Designing a minibinder against ribonuclease VapC

The target is ribonuclease VapC from Rhodanobacteraceae.

Target sequence: MIMLDTHIAVAFYDGRNGGLSAKARRVIDHEPVAISPAVLLELEVLHEIGRLRDNADAIAAHLRDQLDIRIAGERFVDVARAAVALAFTRDPFDRLIVAHAVLLKAPLVTHDTSLGRHYSAALN

Starting binder sequence: DEAFARMLARMTEDQTRRMNEAKRREVAELRARMAREGATPELQRRLARAIMQIKMAYFAWQDKRNQ

This is the structural model for those sequences.
């Protein structure tokens, strides 16, 4: 299981490889890929403020239909409780996204170097 | 799979797009079969390979469009 952050999900939606290393791409090709519901909500917020042309439902449908990328179904209470312990940032989206990856013991694909310093399974 | 990657490199943009569409249909059929018949190890391996090929073909198609 591999998790994407919001920036990588948008890159994949646009048909870009997200600037990923060859190693990261081979892992993504051979593993199930998912996004947290927190990514879905962040996509909608970005759409509302004019940073994304398409809304979250359209992006999620494209990722599912074209890449078999699914929304991870762990219970929100479990993800939120895991996020409470992650005080490395005040950004609630980042905390929930990292917490969801931690809960699944899954690598998180991200270009955010601060996330990489705080999550040893970060993948780039 | 290296053989699949070599085949993708030889294909046109339109061929790659059509293969990607066909692979997406294959994944849907495998999931429907697994829902009706159960998730055997064989069906799981076929599904995993088809999904891998979808991802490879999607980015290969996009790379060809951007050249």

Every structure and every effect on binding described here is predicted by computation, not measured.

Does binding rise after the binder mutation K55->Y, with the starting design as the reference? Prediction: No, it falls sharply. K55, on binder helix 3, hydrogen bonds to the backbone of target I28, D29 and E31 and rests against I28, D29 and L67. With tyrosine, no reliable bound arrangement emerges. A bulky neutral ring probably cannot replace an ammonium group among backbone oxygens.

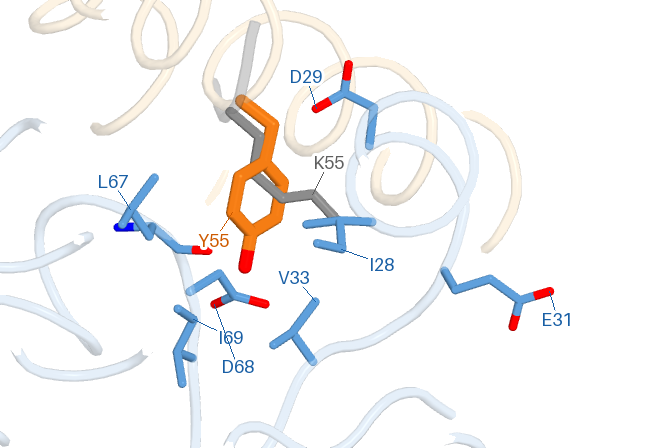
K55->Y overlaid on the reference pose, with the old side chain gray, the new one orange, and target residues including I28, D29 and E31 blue. Each close-up shows one of several predicted models, with close polar atoms joined by dashes; a bond that most other predictions lack is treated as absent in the text.

Can you tell me whether F59->G improves or worsens binding? Prediction: It worsens it greatly. On helix 3, F59 lies against target F12, R16, N17, R25 and L67, whereas glycine offers only a backbone hydrogen bond to R25. Binder Q62 gains a hydrogen bond to the target's R16 backbone and binder D63 a salt bridge to target R25, but binder K55 and Y58 lose some packing. The polar gains apparently cannot make up for the ring.

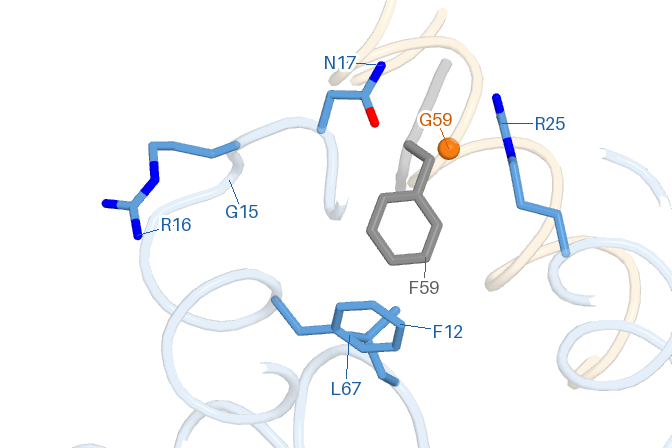
F59->G beside target F12, R16, N17, R25 and L67.

Could I51->F weaken the interaction with the target? Prediction: Yes, it likely weakens it a great deal. I51 on helix 3 leans on target D68, and the phenylalanine design cannot be placed with confidence. There may be too little room for a rigid ring.

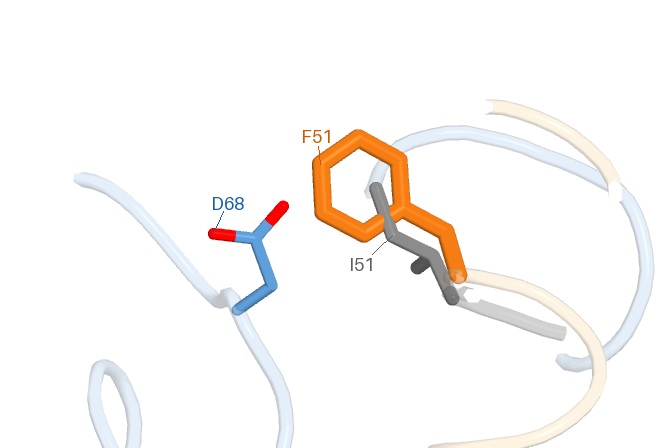
I51->F beside target D68.

Does K55->R make this a better binder? Prediction: No, a worse one. Arginine keeps the hydrogen bonds to the backbone of target I28 and E31, adds others to that of L67 and D68, and touches V33. Binder Y58 also gains a bond to the target's Y13 backbone. However, position 55 stops packing against target I28, and both it and binder M56 lose target D29. Lysine's fit seems to matter as well as its charge.

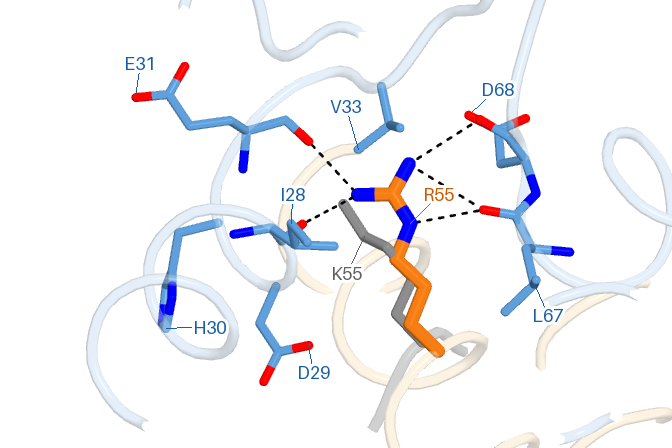
K55->R among target I28, D29, E31, V33, L67 and D68.

Can you determine whether binding rises after R31->D? Prediction: It falls steeply. R31 on binder helix 2 forms a salt bridge with target D68, though it also sits near the positive target R70. Aspartate leaves no dependable model of the complex. Losing the bridge and facing D68 with a like charge probably outweigh any attraction to R70.

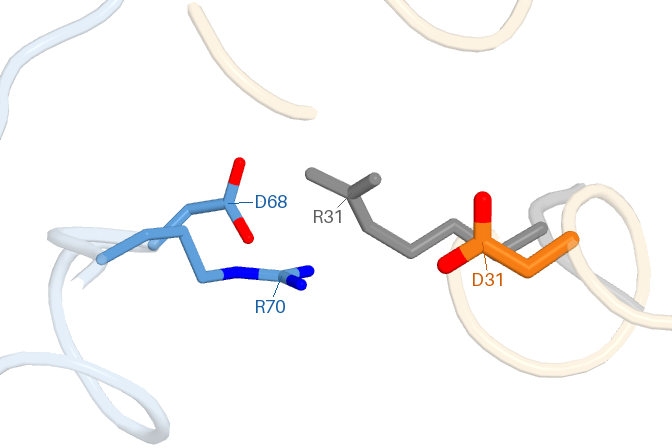
R31->D near target D68 and R70.

Does V27->I improve or worsen binding? Prediction: It worsens it. V27 on helix 2 only grazes target D68, and the larger isoleucine makes no lasting contact with the target. So small a change in contacts does not explain the result.

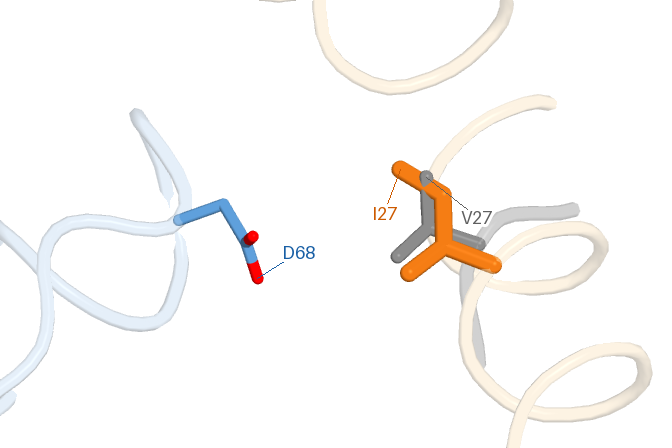
V27->I near target D68.

Could R24->Q weaken the interaction? Prediction: Yes, it likely does. R24 on helix 2 rests against target Q66, and glutamine keeps that packing and adds a hydrogen bond to it. These contacts do not account for the decline, though the lost positive charge may matter near target D65.

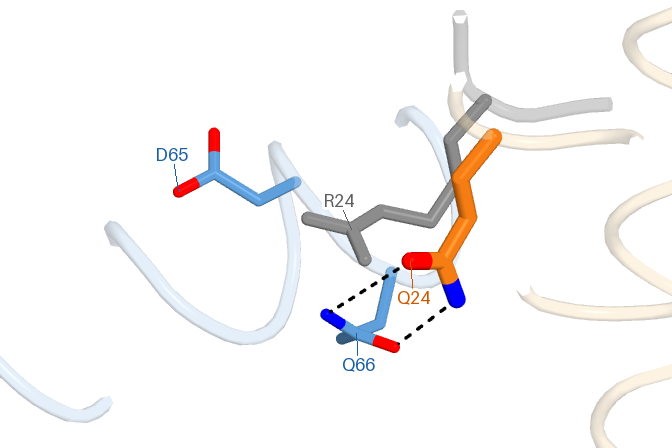
R24->Q beside target D65 and Q66.

Does R24->M make for a better binder? Prediction: No, a much worse one. Methionine is long and flexible, like the arginine that lies along target Q66, yet this design finds no convincing position on the target. Both neutral replacements do worse, and the nonpolar one more so, which suggests that charge and polarity count here.

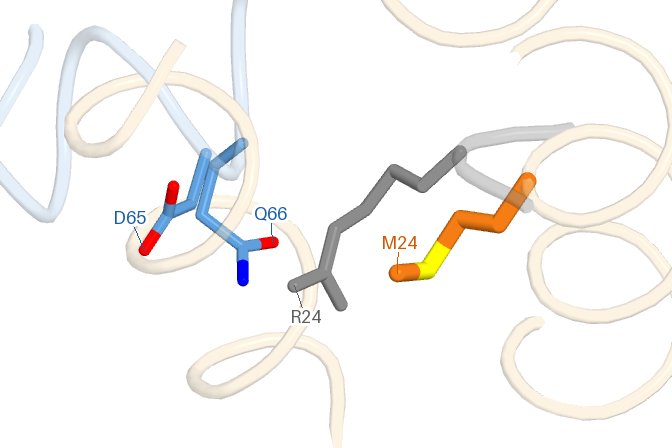
R24->M overlaid on the reference pose, with target D65 and Q66.

Does binding rise after K55->G? Prediction: No, it drops heavily. Glycine removes the side chain that reaches the backbone of target I28, D29 and E31, and the binder's placement becomes uncertain. The loss of that anchor is a likely cause, and glycine may also loosen helix 3.

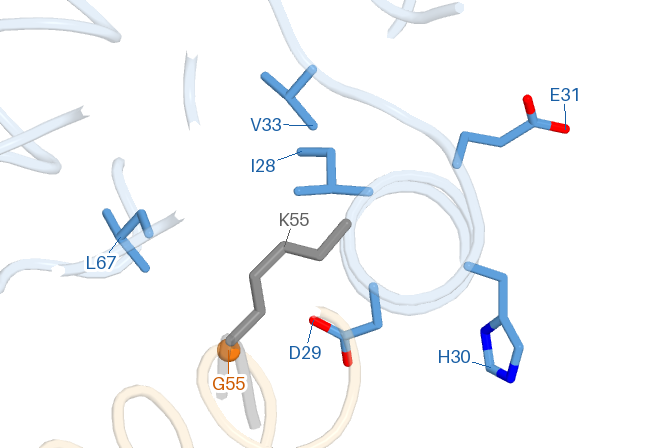
K55->G overlaid on the reference pose, with target I28, D29, E31 and L67.

Can you tell me whether R31->W helps or harms binding? Prediction: It harms it severely. Tryptophan cannot form arginine's salt bridge to target D68, and no trustworthy complex results. Since a small acid and a large aromatic both fare badly, the missing bridge is the simplest shared explanation.

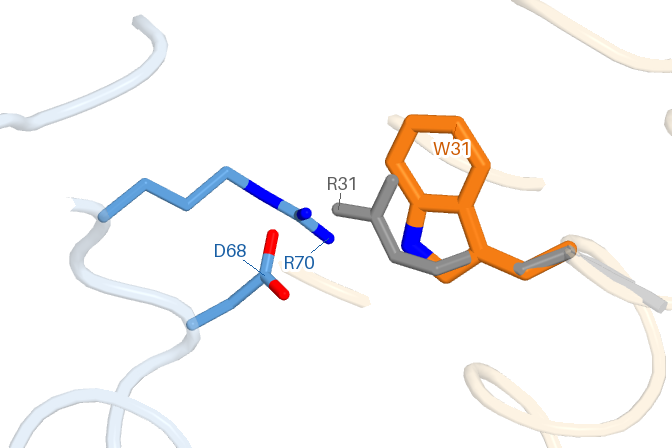
R31->W near target D68 and R70.

Could Y58->K weaken the hold on the target? Prediction: Yes, it likely weakens it markedly. Y58 on helix 3 hydrogen bonds to target H62 and the backbone of target F12, while packing against G15, Q66 and L67. The lysine design has no well-defined binding mode. A flexible, charged chain presumably cannot supply both a flat surface and a well-placed hydroxyl.

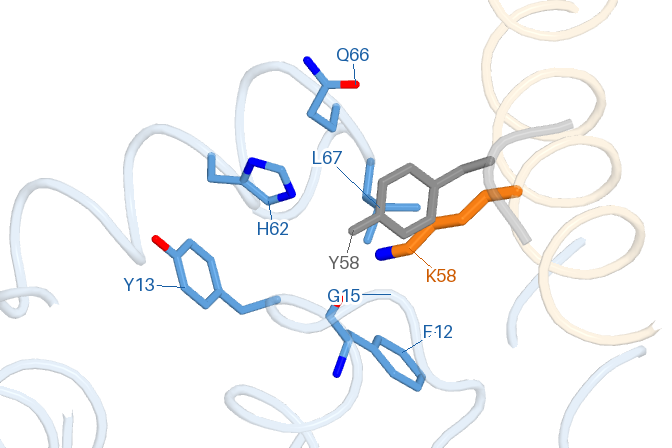
Y58->K overlaid on the reference pose, with target F12, G15, H62, Q66 and L67.

Does F59->H make this a better binder? Prediction: No, a far worse one. Histidine hydrogen bonds to target N17 and D29 but gives up phenylalanine's broad packing. Binder K55 also loses target L67, and binder Y58 loses target G15. As with glycine, polar contacts seem a poor trade for a nonpolar ring against target F12 and L67.

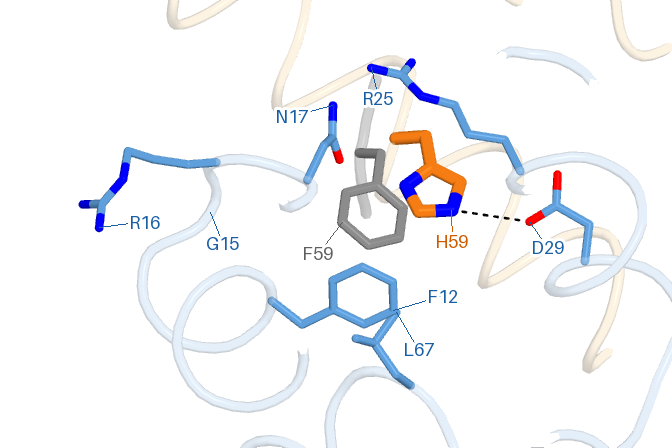
F59->H among target F12, N17, R25, D29 and L67.

Can you determine whether binding rises after I54->Y? Prediction: It falls a long way. I54 on helix 3 just brushes target Q66 and L67, and with tyrosine the binder cannot be reliably positioned. The ring may be too large for the gap.

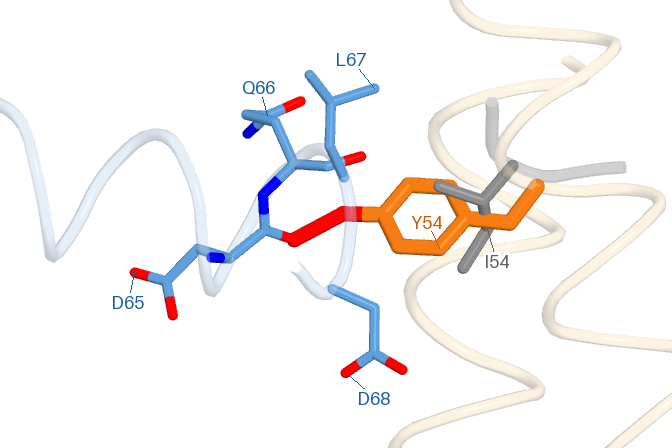
I54->Y beside target Q66, L67 and D68.

Does I54->L improve or worsen binding? Prediction: It improves it greatly. Where isoleucine hardly reaches the surface, leucine settles against target Q66, L67 and D68. Binder N20 gains a hydrogen bond to the target's Q66 backbone, although binder K55 stops packing against target I28. Leucine is the same size as isoleucine but branches farther from the backbone, which probably fills the gap without tyrosine's bulk, and it also suits helices well. This design becomes the reference.

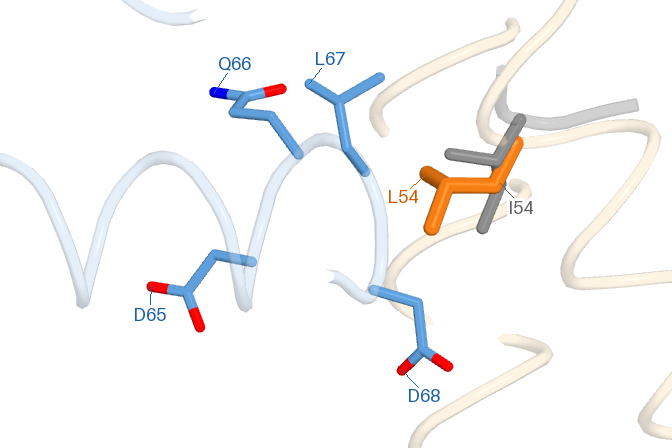
I54->L beside target Q66, L67 and D68.

Could adding N20->H weaken the interaction? Prediction: Unlikely; it should strengthen it. On helix 2, histidine keeps asparagine's hydrogen bond to the backbone of target Q66 and also lies against that residue. Binder L54 loses its packing with target Q66 and D68, but the ring's added surface appears to more than compensate. The reference now carries both I54->L and N20->H.

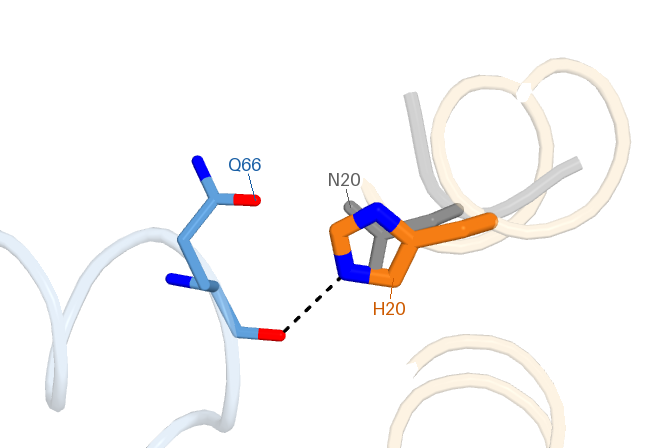
N20->H beside target Q66.

Does Q53->E make this a better binder? Prediction: No, it is about the same. Neither glutamine nor glutamate at this helix 3 position keeps in touch with the target, which is probably why the added charge matters so little. The reference keeps Q53.

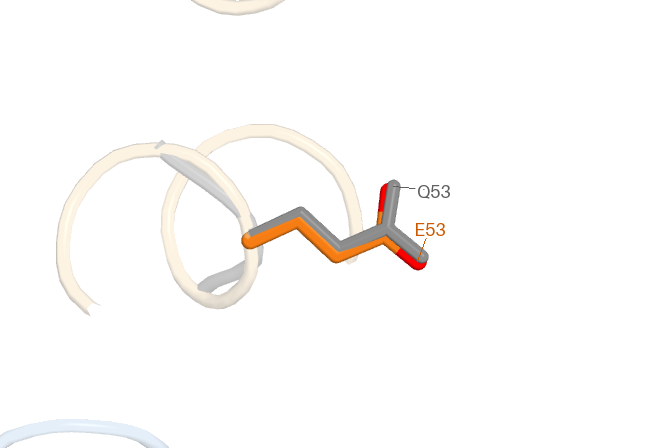
Q53->E, with no target residue near enough to be drawn.

Does binding rise after K55->D? Prediction: No, it falls far below that of the reference. There, lysine still bonds to the backbone of target I28, D29 and E31, while aspartate leaves the bound structure in doubt. It is probably too short to reach, and its negative charge would face backbone oxygens and acidic side chains.

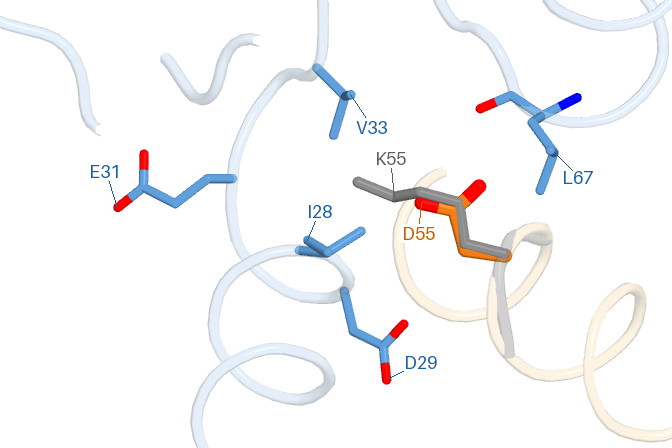
K55->D overlaid on the reference pose, with target I28, D29, E31 and L67.

The best design overall carries I54->L and N20->H. It is predicted to bind far better than the starting design, and its interface is modelled with confidence.

Final binder sequence: DEAFARMLARMTEDQTRRMHEAKRREVAELRARMAREGATPELQRRLARAIMQLKMAYFAWQDKRNQ

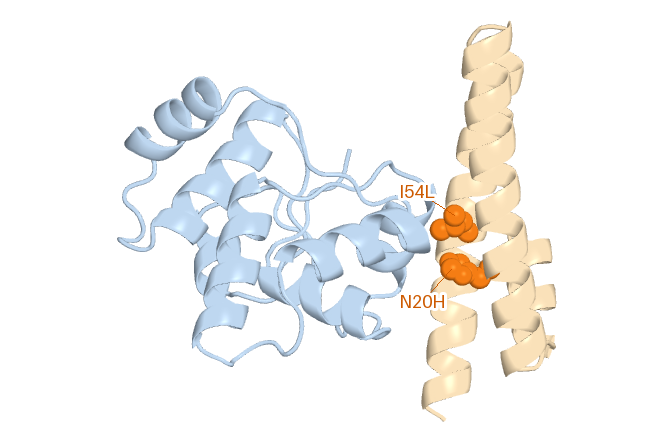
The whole final complex, with the target pale blue, the binder pale orange, and the side chains from I54->L and N20->H as orange spheres.

So what does this target want from a binder? On helix 3, the predictions favor lysine at 55 to bond with the backbone of target I28, D29 and E31, tyrosine at 58 to combine packing with hydrogen bonds to target F12 and H62, and phenylalanine at 59 to cover the patch around target F12 and L67. Beside these they favor medium-sized aliphatic side chains: isoleucine at 51 against target D68 and leucine at 54 against target L67. Binder M52, M56 and Q62 also touch the target, but their preferences are untested.

On helix 2, the predictions favor histidine at 20 against target Q66, valine over isoleucine at 27, and arginine at both 24 and 31. In the final model, binder R24 rests on target Q66 and bonds to the backbone of target D65, while binder R31 pairs with target D68.

The predictions argue against aromatic bulk at binder positions 51 and 54, against removing the positive charge at 24, 31 or 55, and against trading the packing of Y58 or F59 for charge or extra hydrogen bonds. They also favor close attention to shape, since arginine falls short of lysine at 55 and leucine far outdoes isoleucine at 54.